# Tuning an antibody Fv against a DUF433 protein

A tryptophan sits on a helix at the heart of this binding site, with several arginines and glutamates on the surrounding surface. It belongs to the target, a DUF433 domain-containing protein from the Terrabacteria group. The binder is an antibody Fv with a heavy chain (HC) and a light chain (LC). All structures and outcomes here are computed predictions, not measurements.

Target sequence: MIARQPGIRRGRPILAGTSVSVNRIVRWHKQGIAPEEIGRRIGHVSIAQIYAALTYYHANREAVEADMAGEDEEADRLEQEWYEAERGQR

Starting binder: VH: QVQLVQSGAEVKKPGASVKVSCKAFGYTFTDYYIHWVRQAPGQGLEWVGWIDPETGETNYAQKFQGRVTMTRDTSISTAYMELSRLRSDDTAVYYCARFFLILEALDIWGQGTMVTVSS VL: DIQMTQSPSSVSASVGDRVTIACRASESISNFLNWYQQRPGKAPQLLIYAASRLRSGVPSRFSGSGSGTDFTLTINSLQPEDFATYYCQQSYYYSSTFGGGTKLEIK

This is the structural model for those sequences.
């Protein structure tokens, strides 16, 4: 079951009843980590929930990819801001 | 600028409790887990647990189960760690650190809070 | 729980030396291994993530390698600012574990 819940992951799709986002599952999937191993890493979700996230991804690929790209851009910006502040450079 | 700022040093007697705060600046507090890591004088890093600031979900190292409570106040972007029934071997510097999901690493650390437990 | 074992526990070296620090996981953690540097009196700082990826601003004399259970951190041409304690950390499980640390001292 995939859900959106206000105030959780900025309304991103999550595994219902958890704070684990579809994006989190998809990123590991794209790294080649098998669904069974993903379940072991998290420890509190079912294999059915993991396959539900992957099914959601393939049904909504463009939107999920765009959202993950936005996360990557924000991560890069925050890392650069930290680096500039650490060095004391403008 | 992205940073975590912790509360000041504490001196406590055995049996007491301590609550350390960790305030986030420069980023969306609820987007990232906060981990707590301690370091006794002259010793290595010891993981205490994490909190998801968005949901309040926590995960504690087994050593601390029943003695540690992690909470947060999202309105002031602040995480808290409370350790109860203190004993002398709880003397340590307690760090908060942001877990950055994309890197899967602790990328920003607070300055640390020295907690001294002495009779 | 995963045990993370670092070796050596300390090493003395001179400026310009090449130093290698090992970290071993008690079970496979793929490449979910991070390295942190801690200078005396300071908080740890992220140095390397995903076993081999340098954080922005980390000098190229640092490198990480390994996968599975055996990992190394290498410092080529040691500089005075590199004298610190280094920790590995597994991020494979949501519950995390640090290695015991390796103190790098100047000789």
């Amino acid at each position: 079951m995939i859900a959106r819940q206000p105030g959780i992951r900025r309304g991103r799709p999550i595994l219902a009843g958890t704070s684990v986002s579809v994006n989190r599952i998809v990123r590991w999937h794209k790294q080649g980590i098998a669904p069974e191993e993903i379940g072991r890493r998290i420890g509190h979700v079912s294999i059915a929930q993991i396959y539900a996230a992957l099914t959601y991804y393939h049904a909504n690929r463009e939107a999920v990819e765009a959202d993950m790209a936005g996360e990557d851009e924000e991560a890069d910006r925050l890392e650069q801001e930290w680096y500039e502040a650490e060095r004391g450079q403008r | 600028q992205v940073q975590l700022v912790q509360s000041g040093a504490e001196v406590k007697k055995p049996g007491a409790s301590v609550k350390v705060s960790c305030k986030a600046f420069g980023y969306t507090f609820t987007d990232y887990y906060i981990h707590w890591v301690r370091q006794a004088p002259g010793q290595g890093l010891e993981w205490v647990g994490w909190i998801d600031p968005e949901t309040g979900e926590t995960n504690y190292a087994q050593k601390f189960q029943g003695r540690v409570t992690m909470t947060r106040d999202t309105s002031i972007s602040t995480a808290y760690m409370e350790l109860s029934r203190l004993r002398s071997d709880d003397t340590a510097v307690y760090y908060c650190a942001r877990f950055f999901l994309i890197l899967e690493a602790l990328d920003i650390w607070g300055q640390g809070t020295m907690v001294t437990v002495s009779s | 729980d995963i045990q993370m074992t670092q070796s050596p526990s300390s090493v003395s070296a001179s400026v310009g030396d090449r130093v290698t620090i090992a970290c071993r996981a008690s079970e496979s953690i793929s490449n979910f291994l991070n390295w942190y540097q801690q200078r005396p009196g300071k908080a740890p700082q992220l140095l390397i993530y995903a076993a081999s990826r340098l954080r922005s601003g980390v000098p190229s004399r640092f490198s990480g390698s390994g996968s599975g259970t055996d990992f190394t951190l290498t410092i080529n041409s040691l500089q005075p600012e590199d004298f610190a304690t280094y920790y590995c950390q597994q991020s494979y499980y949501y519950s995390s574990t640090f290695g015991g640390g390796t103190k790098l001292e100047i000789k």

Numbering runs sequentially along each chain rather than following an antibody scheme. Binder residues carry an HC or LC label, and unlabelled residues are the target's. Each mutant is built on and compared with the reference, the best design so far.

## 1. HC F100A and LC Y92L

Against the target, HC F100A with LC Y92L makes for a worse predicted binder. In the reference, HC Phe100 rests on Ala75, while LC Tyr92 lies against Glu37 and Arg41 and hydrogen-bonds to both, reaching Arg41 through its backbone. The mutant cannot be placed reliably on the target, and the effects of removing the two rings cannot be separated. Neither change is kept.

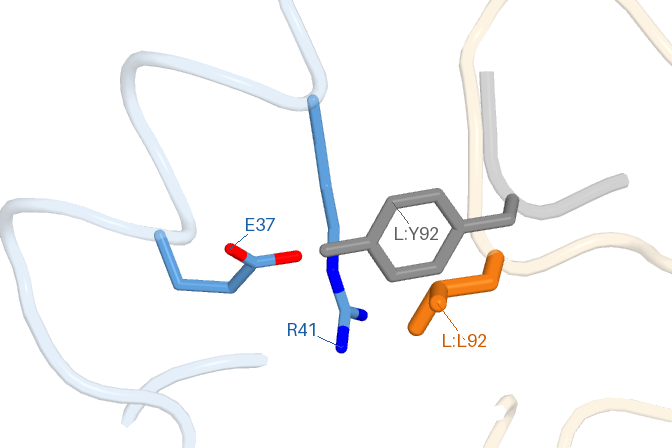
LC Y92L beside Glu37 and Arg41, with the old side chain gray, the new one orange and target residues blue. Dashes in these pictures mark polar contacts in a single prediction; the text follows the consensus of the predictions, so the two can differ.

## 2. LC R55L

The LC R55L mutant shows poorer predicted binding. LC Arg55, in CDR-L2, lies against Glu79 and Trp82 and forms a salt bridge with the glutamate. Leucine offers a nonpolar surface but no charge, so the missing bridge is a plausible cause, although there is no dependable model of this complex to check. Arginine stays.

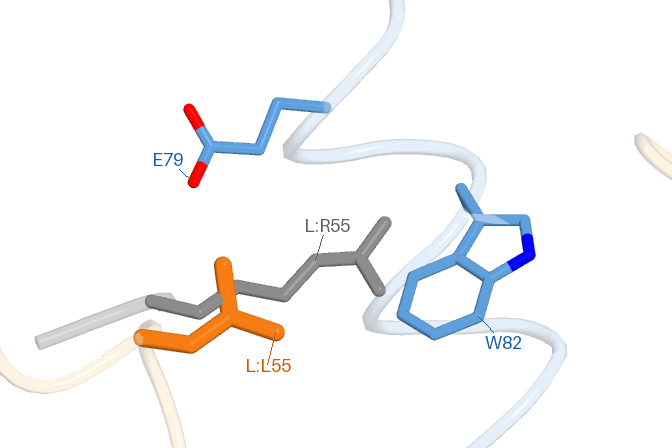
LC R55L with target residues Glu79 and Trp82.

## 3. LC F32W

Relative to the reference, LC F32W makes the modelled interaction weaker. LC Phe32, in CDR-L1, sits against Ile33 and Arg41. The larger indole may not fit there, but the mutant's position on the target is too uncertain to tell. The change is dropped.

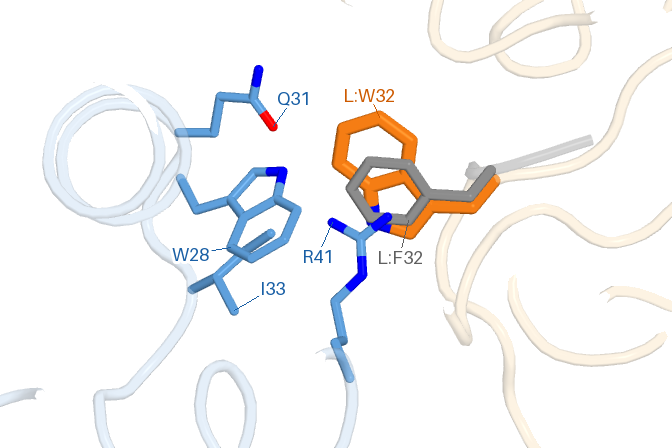
LC F32W among target residues Trp28, Gln31, Ile33 and Arg41.

## 4. LC F32Y

If the binder carries LC F32Y, it is expected to bind about as strongly. Tyrosine keeps the contact with Arg41, leaves Ile33 and hydrogen-bonds to Trp28 and Gln31. Elsewhere, HC Leu101 gains contact with Arg24, but HC Glu104 loses its salt bridge to Arg41 and its packing against Trp28. The gains and losses seem to cancel, and the reference stands.

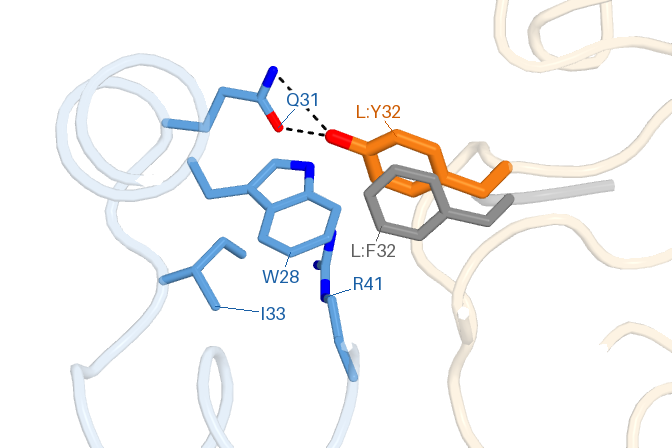
LC F32Y among target residues Trp28, Gln31, Ile33 and Arg41.

## 5. LC S91R

When introduced into this binder, LC S91R has essentially no effect on predicted binding. LC Ser91, in CDR-L3, hydrogen-bonds to Arg41 through its backbone, whereas the new arginine finds no lasting partner. That bond therefore appears to contribute little. The change is not carried forward.

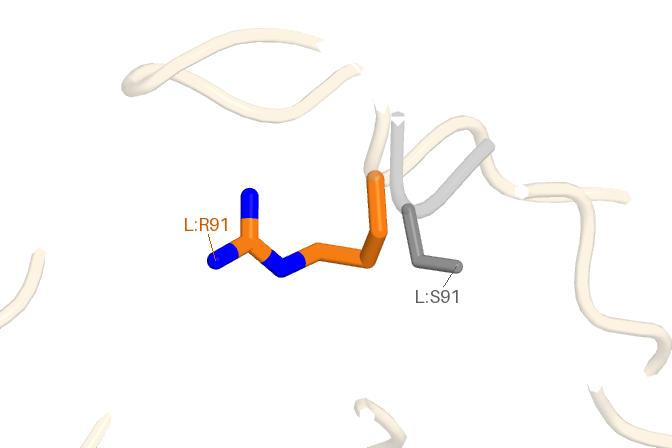
LC S91R, with no target residue near enough to be drawn.

## 6. HC I102M and LC S30Y

Against the target, HC I102M with LC S30Y makes for a better predicted binder. HC Ile102, in CDR-H3, touches Arg27 and Ala75; the longer, more flexible methionine keeps both and also reaches Glu71. LC Ser30 has no stable contact, and the tyrosine replacing it only grazes Ile33 and Glu37. Either change or both could supply the gain. Together they form the new reference.

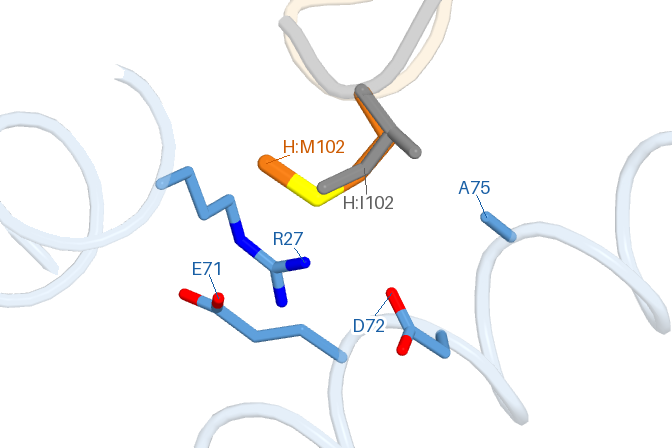
HC I102M with target residues Arg27, Glu71, Asp72 and Ala75.

## 7. HC D31E

The HC D31E mutant shows better predicted binding. HC Asp31, in CDR-H1, forms a salt bridge with Arg10 but also lies near the negative Glu74. Glutamate, one methylene longer, keeps the bridge without that close approach, which probably eases repulsion. The change joins the reference.

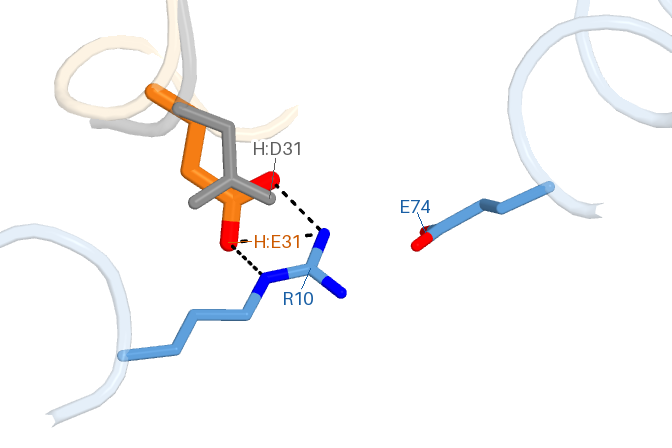
HC D31E with target residues Arg10 and Glu74.

## 8. LC Y92G

Relative to the reference, LC Y92G makes the computed interaction stronger. Glycine gives up everything the tyrosine does at Glu37 and Arg41, and Arg41 also loses its contacts with HC Glu104, LC Ser91 and LC Tyr93. In exchange, LC Tyr30 settles against Glu37, LC Asn31 hydrogen-bonds to Gln31 and LC Ser56 meets Glu79.

These contacts alone do not explain the gain. Less bulk and a freer backbone may let the light-chain loops seat differently. Glycine is carried forward.

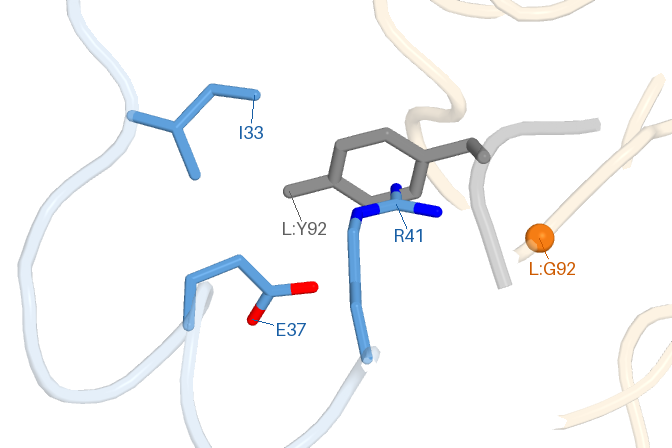
LC Y92G with target residues Ile33, Glu37 and Arg41.

## 9. HC E31D and LC Y94P

If the binder takes on HC E31D and LC Y94P, it is expected to bind less strongly. The aspartate keeps the bridge to Arg10 but brings negative charge back toward Glu74. In the reference, LC Tyr94 lies against Ile42 and His44 and hydrogen-bonds to the histidine, whereas proline merely brushes Arg40 and Arg41. Undoing the change from mutant 7 likely costs something, so the proline's own share is unknown. Both changes are dropped.

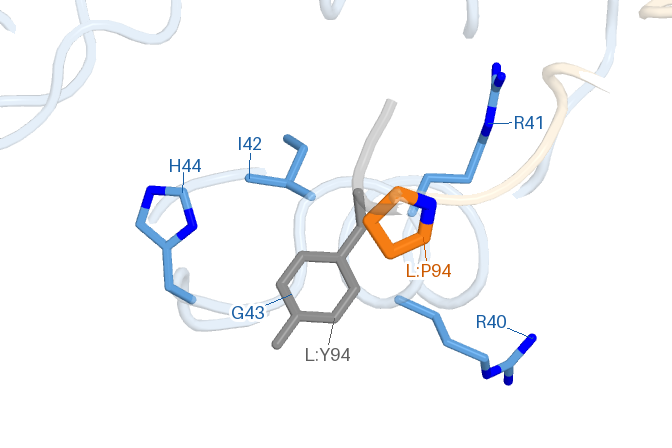
LC Y94P beside the target stretch from Arg40 to His44.

## 10. LC Y93F

When introduced into this binder, LC Y93F improves predicted binding. In the reference, LC Tyr93 contacts Val20 and Trp28. Phenylalanine instead nestles among Trp28, Ile33, Ile38, Arg41 and Ile42. Burying a hydroxyl without a hydrogen-bond partner is costly, so removing it plausibly lets the ring enter this largely hydrophobic pocket. This mutant becomes the reference.

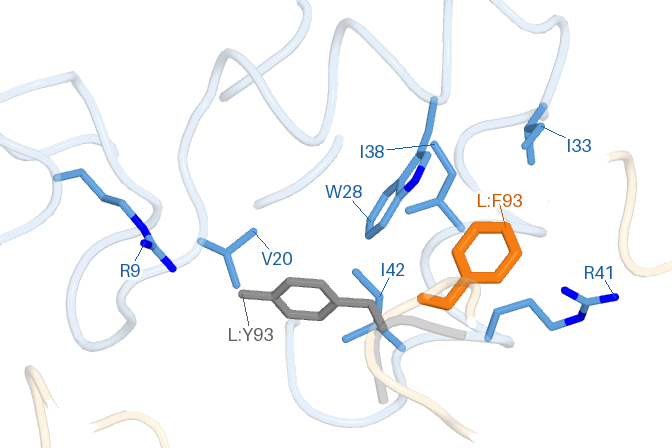
LC Y93F with target residues including Val20, Trp28, Ile33, Ile38 and Ile42.

## 11. LC E27Q and LC R55M

Against the target, LC E27Q with LC R55M makes for a far worse predicted binder. LC Glu27, although near the like-charged Glu37, forms salt bridges with Arg40 and Arg41; glutamine hardly reaches Arg41. LC Met55 preserves the contact with Trp82 but cannot pair with Glu79 as arginine does. Losing charge pairs in two places probably explains the large drop, though neither change is isolated. The reference stands.

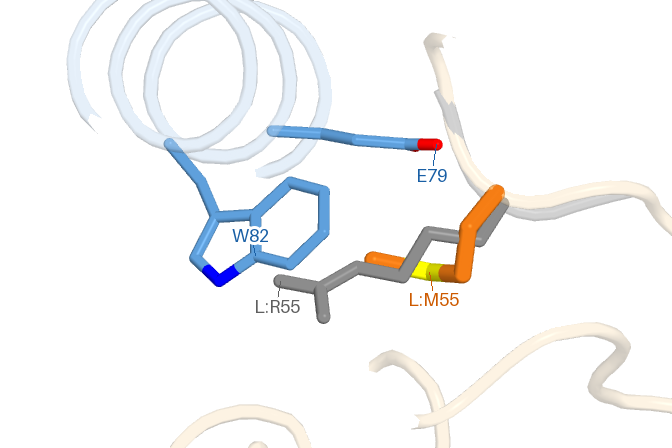
LC R55M with target residues Glu79 and Trp82.

## 12. LC F93E

The LC F93E mutant shows poorer predicted binding. Glutamate abandons the pocket that phenylalanine fills and forms a salt bridge with Arg24. The hydrogen bonds from the HC Leu101 backbone to Arg24 and from LC Asn31 to Gln31 also disappear. The new charge pair apparently cannot repay the lost nonpolar packing and hydrogen bonds, so phenylalanine stays.

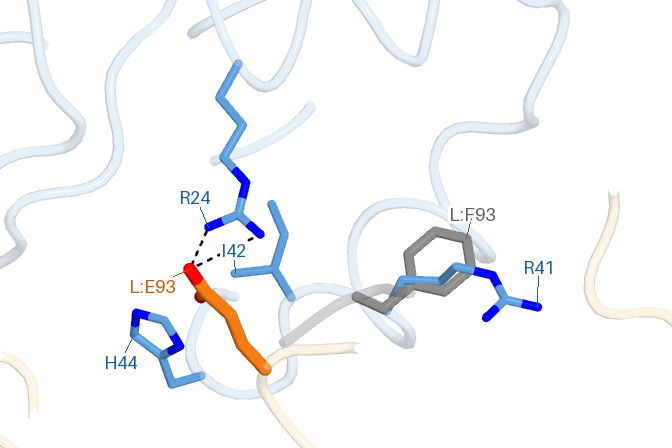
LC F93E, with the old binder laid onto the new pose, near Arg24, Arg41, Ile42 and His44.

## 13. HC Y33N

Relative to the reference, HC Y33N makes the modelled interaction neither clearly stronger nor weaker. HC Tyr33, in CDR-H1, hydrogen-bonds to Ser19, while the shorter asparagine makes no persistent contact. The bond seems dispensable, perhaps because HC Asp52 also engages Ser19. The reference keeps its tyrosine.

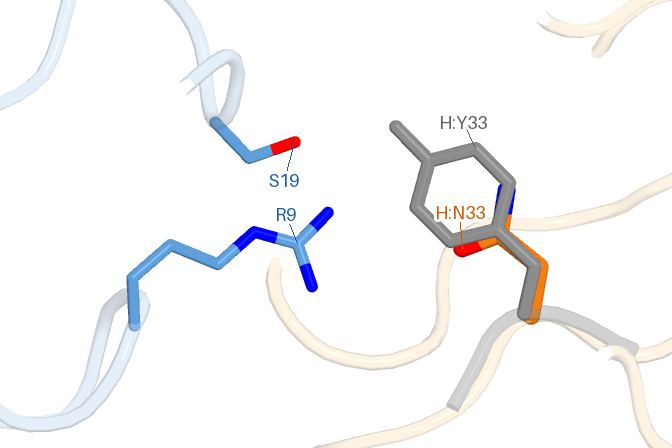
HC Y33N with target residues Arg9 and Ser19.

## 14. LC Y30W

If the binder carries LC Y30W, it is expected to bind about as strongly. Tryptophan retains the tyrosine's contact with Ile33 and extends to Glu37 and Arg41, while HC Glu31 comes close to the like-charged Glu74. The extra packing may be worth little, or that repulsion may offset it. The change is not adopted.

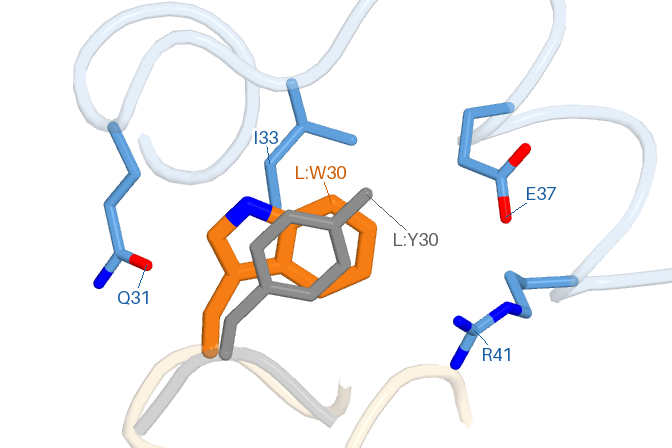
LC Y30W with target residues Gln31, Ile33, Glu37 and Arg41.

## 15. LC Y30S

When introduced into this binder, LC Y30S severely impairs predicted binding. Serine only skims Ile33, where the tyrosine rests. The effect also spreads: LC Phe93 loses Ile33 and Ile38, and HC Leu101 loses its backbone hydrogen bond to Arg24. Since tryptophan is tolerated here, a large ring at LC position 30 may help keep LC Phe93 seated. Tyrosine stays.

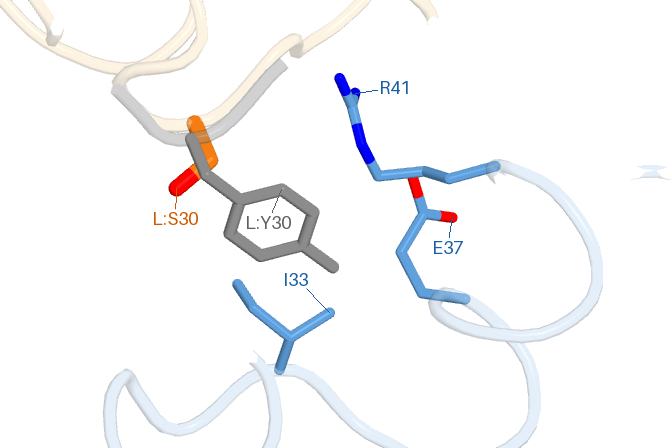
LC Y30S with target residues Ile33, Glu37 and Arg41.

## 16. HC F100V

Against the target, HC F100V makes for a worse predicted binder. Valine touches Leu78 instead of Ala75, and CDR-H3 appears to shift: HC Leu103 and HC Asp107 gain contacts with Trp82, while HC Leu101 stops packing against Arg24. LC Arg55 also loses its salt bridge to Glu79. The phenyl ring may help position its neighbours, an idea consistent with mutant 1. The change is dropped.

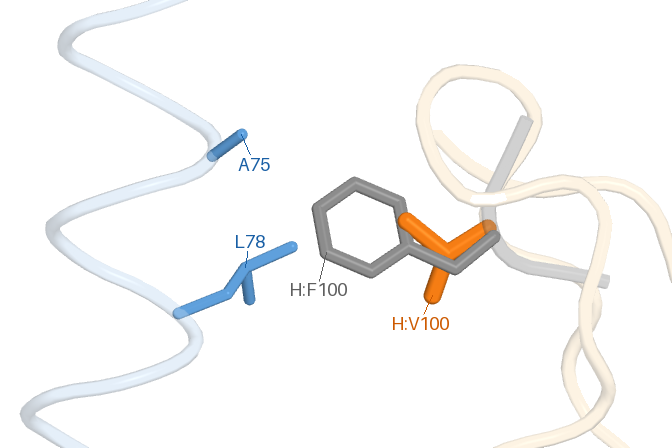
HC F100V with target residues Ala75 and Leu78.

## The final design and what the target wants

The best design is mutant 10, which carries HC D31E, HC I102M, LC S30Y, LC Y92G and LC Y93F. It is predicted to bind far better than the starting Fv, with moderate confidence in the modelled interface.

Final binder: VH: QVQLVQSGAEVKKPGASVKVSCKAFGYTFTEYYIHWVRQAPGQGLEWVGWIDPETGETNYAQKFQGRVTMTRDTSISTAYMELSRLRSDDTAVYYCARFFLMLEALDIWGQGTMVTVSS VL: DIQMTQSPSSVSASVGDRVTIACRASESIYNFLNWYQQRPGKAPQLLIYAASRLRSGVPSRFSGSGSGTDFTLTINSLQPEDFATYYCQQSGFYSSTFGGGTKLEIK

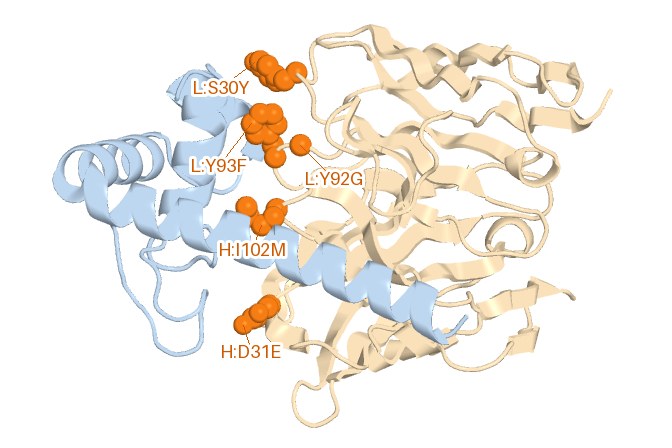
The whole final complex, with the target pale blue, the binder pale orange and side chains that differ from the start as orange spheres.

Around the target's Trp28 and Ile33, the predictions favor a cluster of aromatic rings. LC position 93 does best with phenylalanine in the hydrophobic pocket, supported by tyrosine or tryptophan at LC position 30. Phenylalanine or tyrosine suits LC position 32, as tested in the starting design, and glycine is preferred to tyrosine at LC position 92. Against the helix bearing Ala75, the predictions favor HC Phe100 and retain HC Met102, though the methionine is never tested alone.

Around this core, the favored design matches charges: HC Glu31 with Arg10, HC Glu54 with Arg9, HC Glu104 with Arg24, LC Glu27 with Arg40 and Arg41, and LC Arg55 with Glu79. Only the pairings of HC Glu31 and LC Arg55 are probed by single changes.

The predictions argue against removing the charge of LC Arg55, shortening HC Glu31 to aspartate, or placing a hydroxyl or an acid at LC position 93. They also disfavor enlarging LC Phe32 to tryptophan and trading the rings of LC Tyr30 or HC Phe100 for small side chains.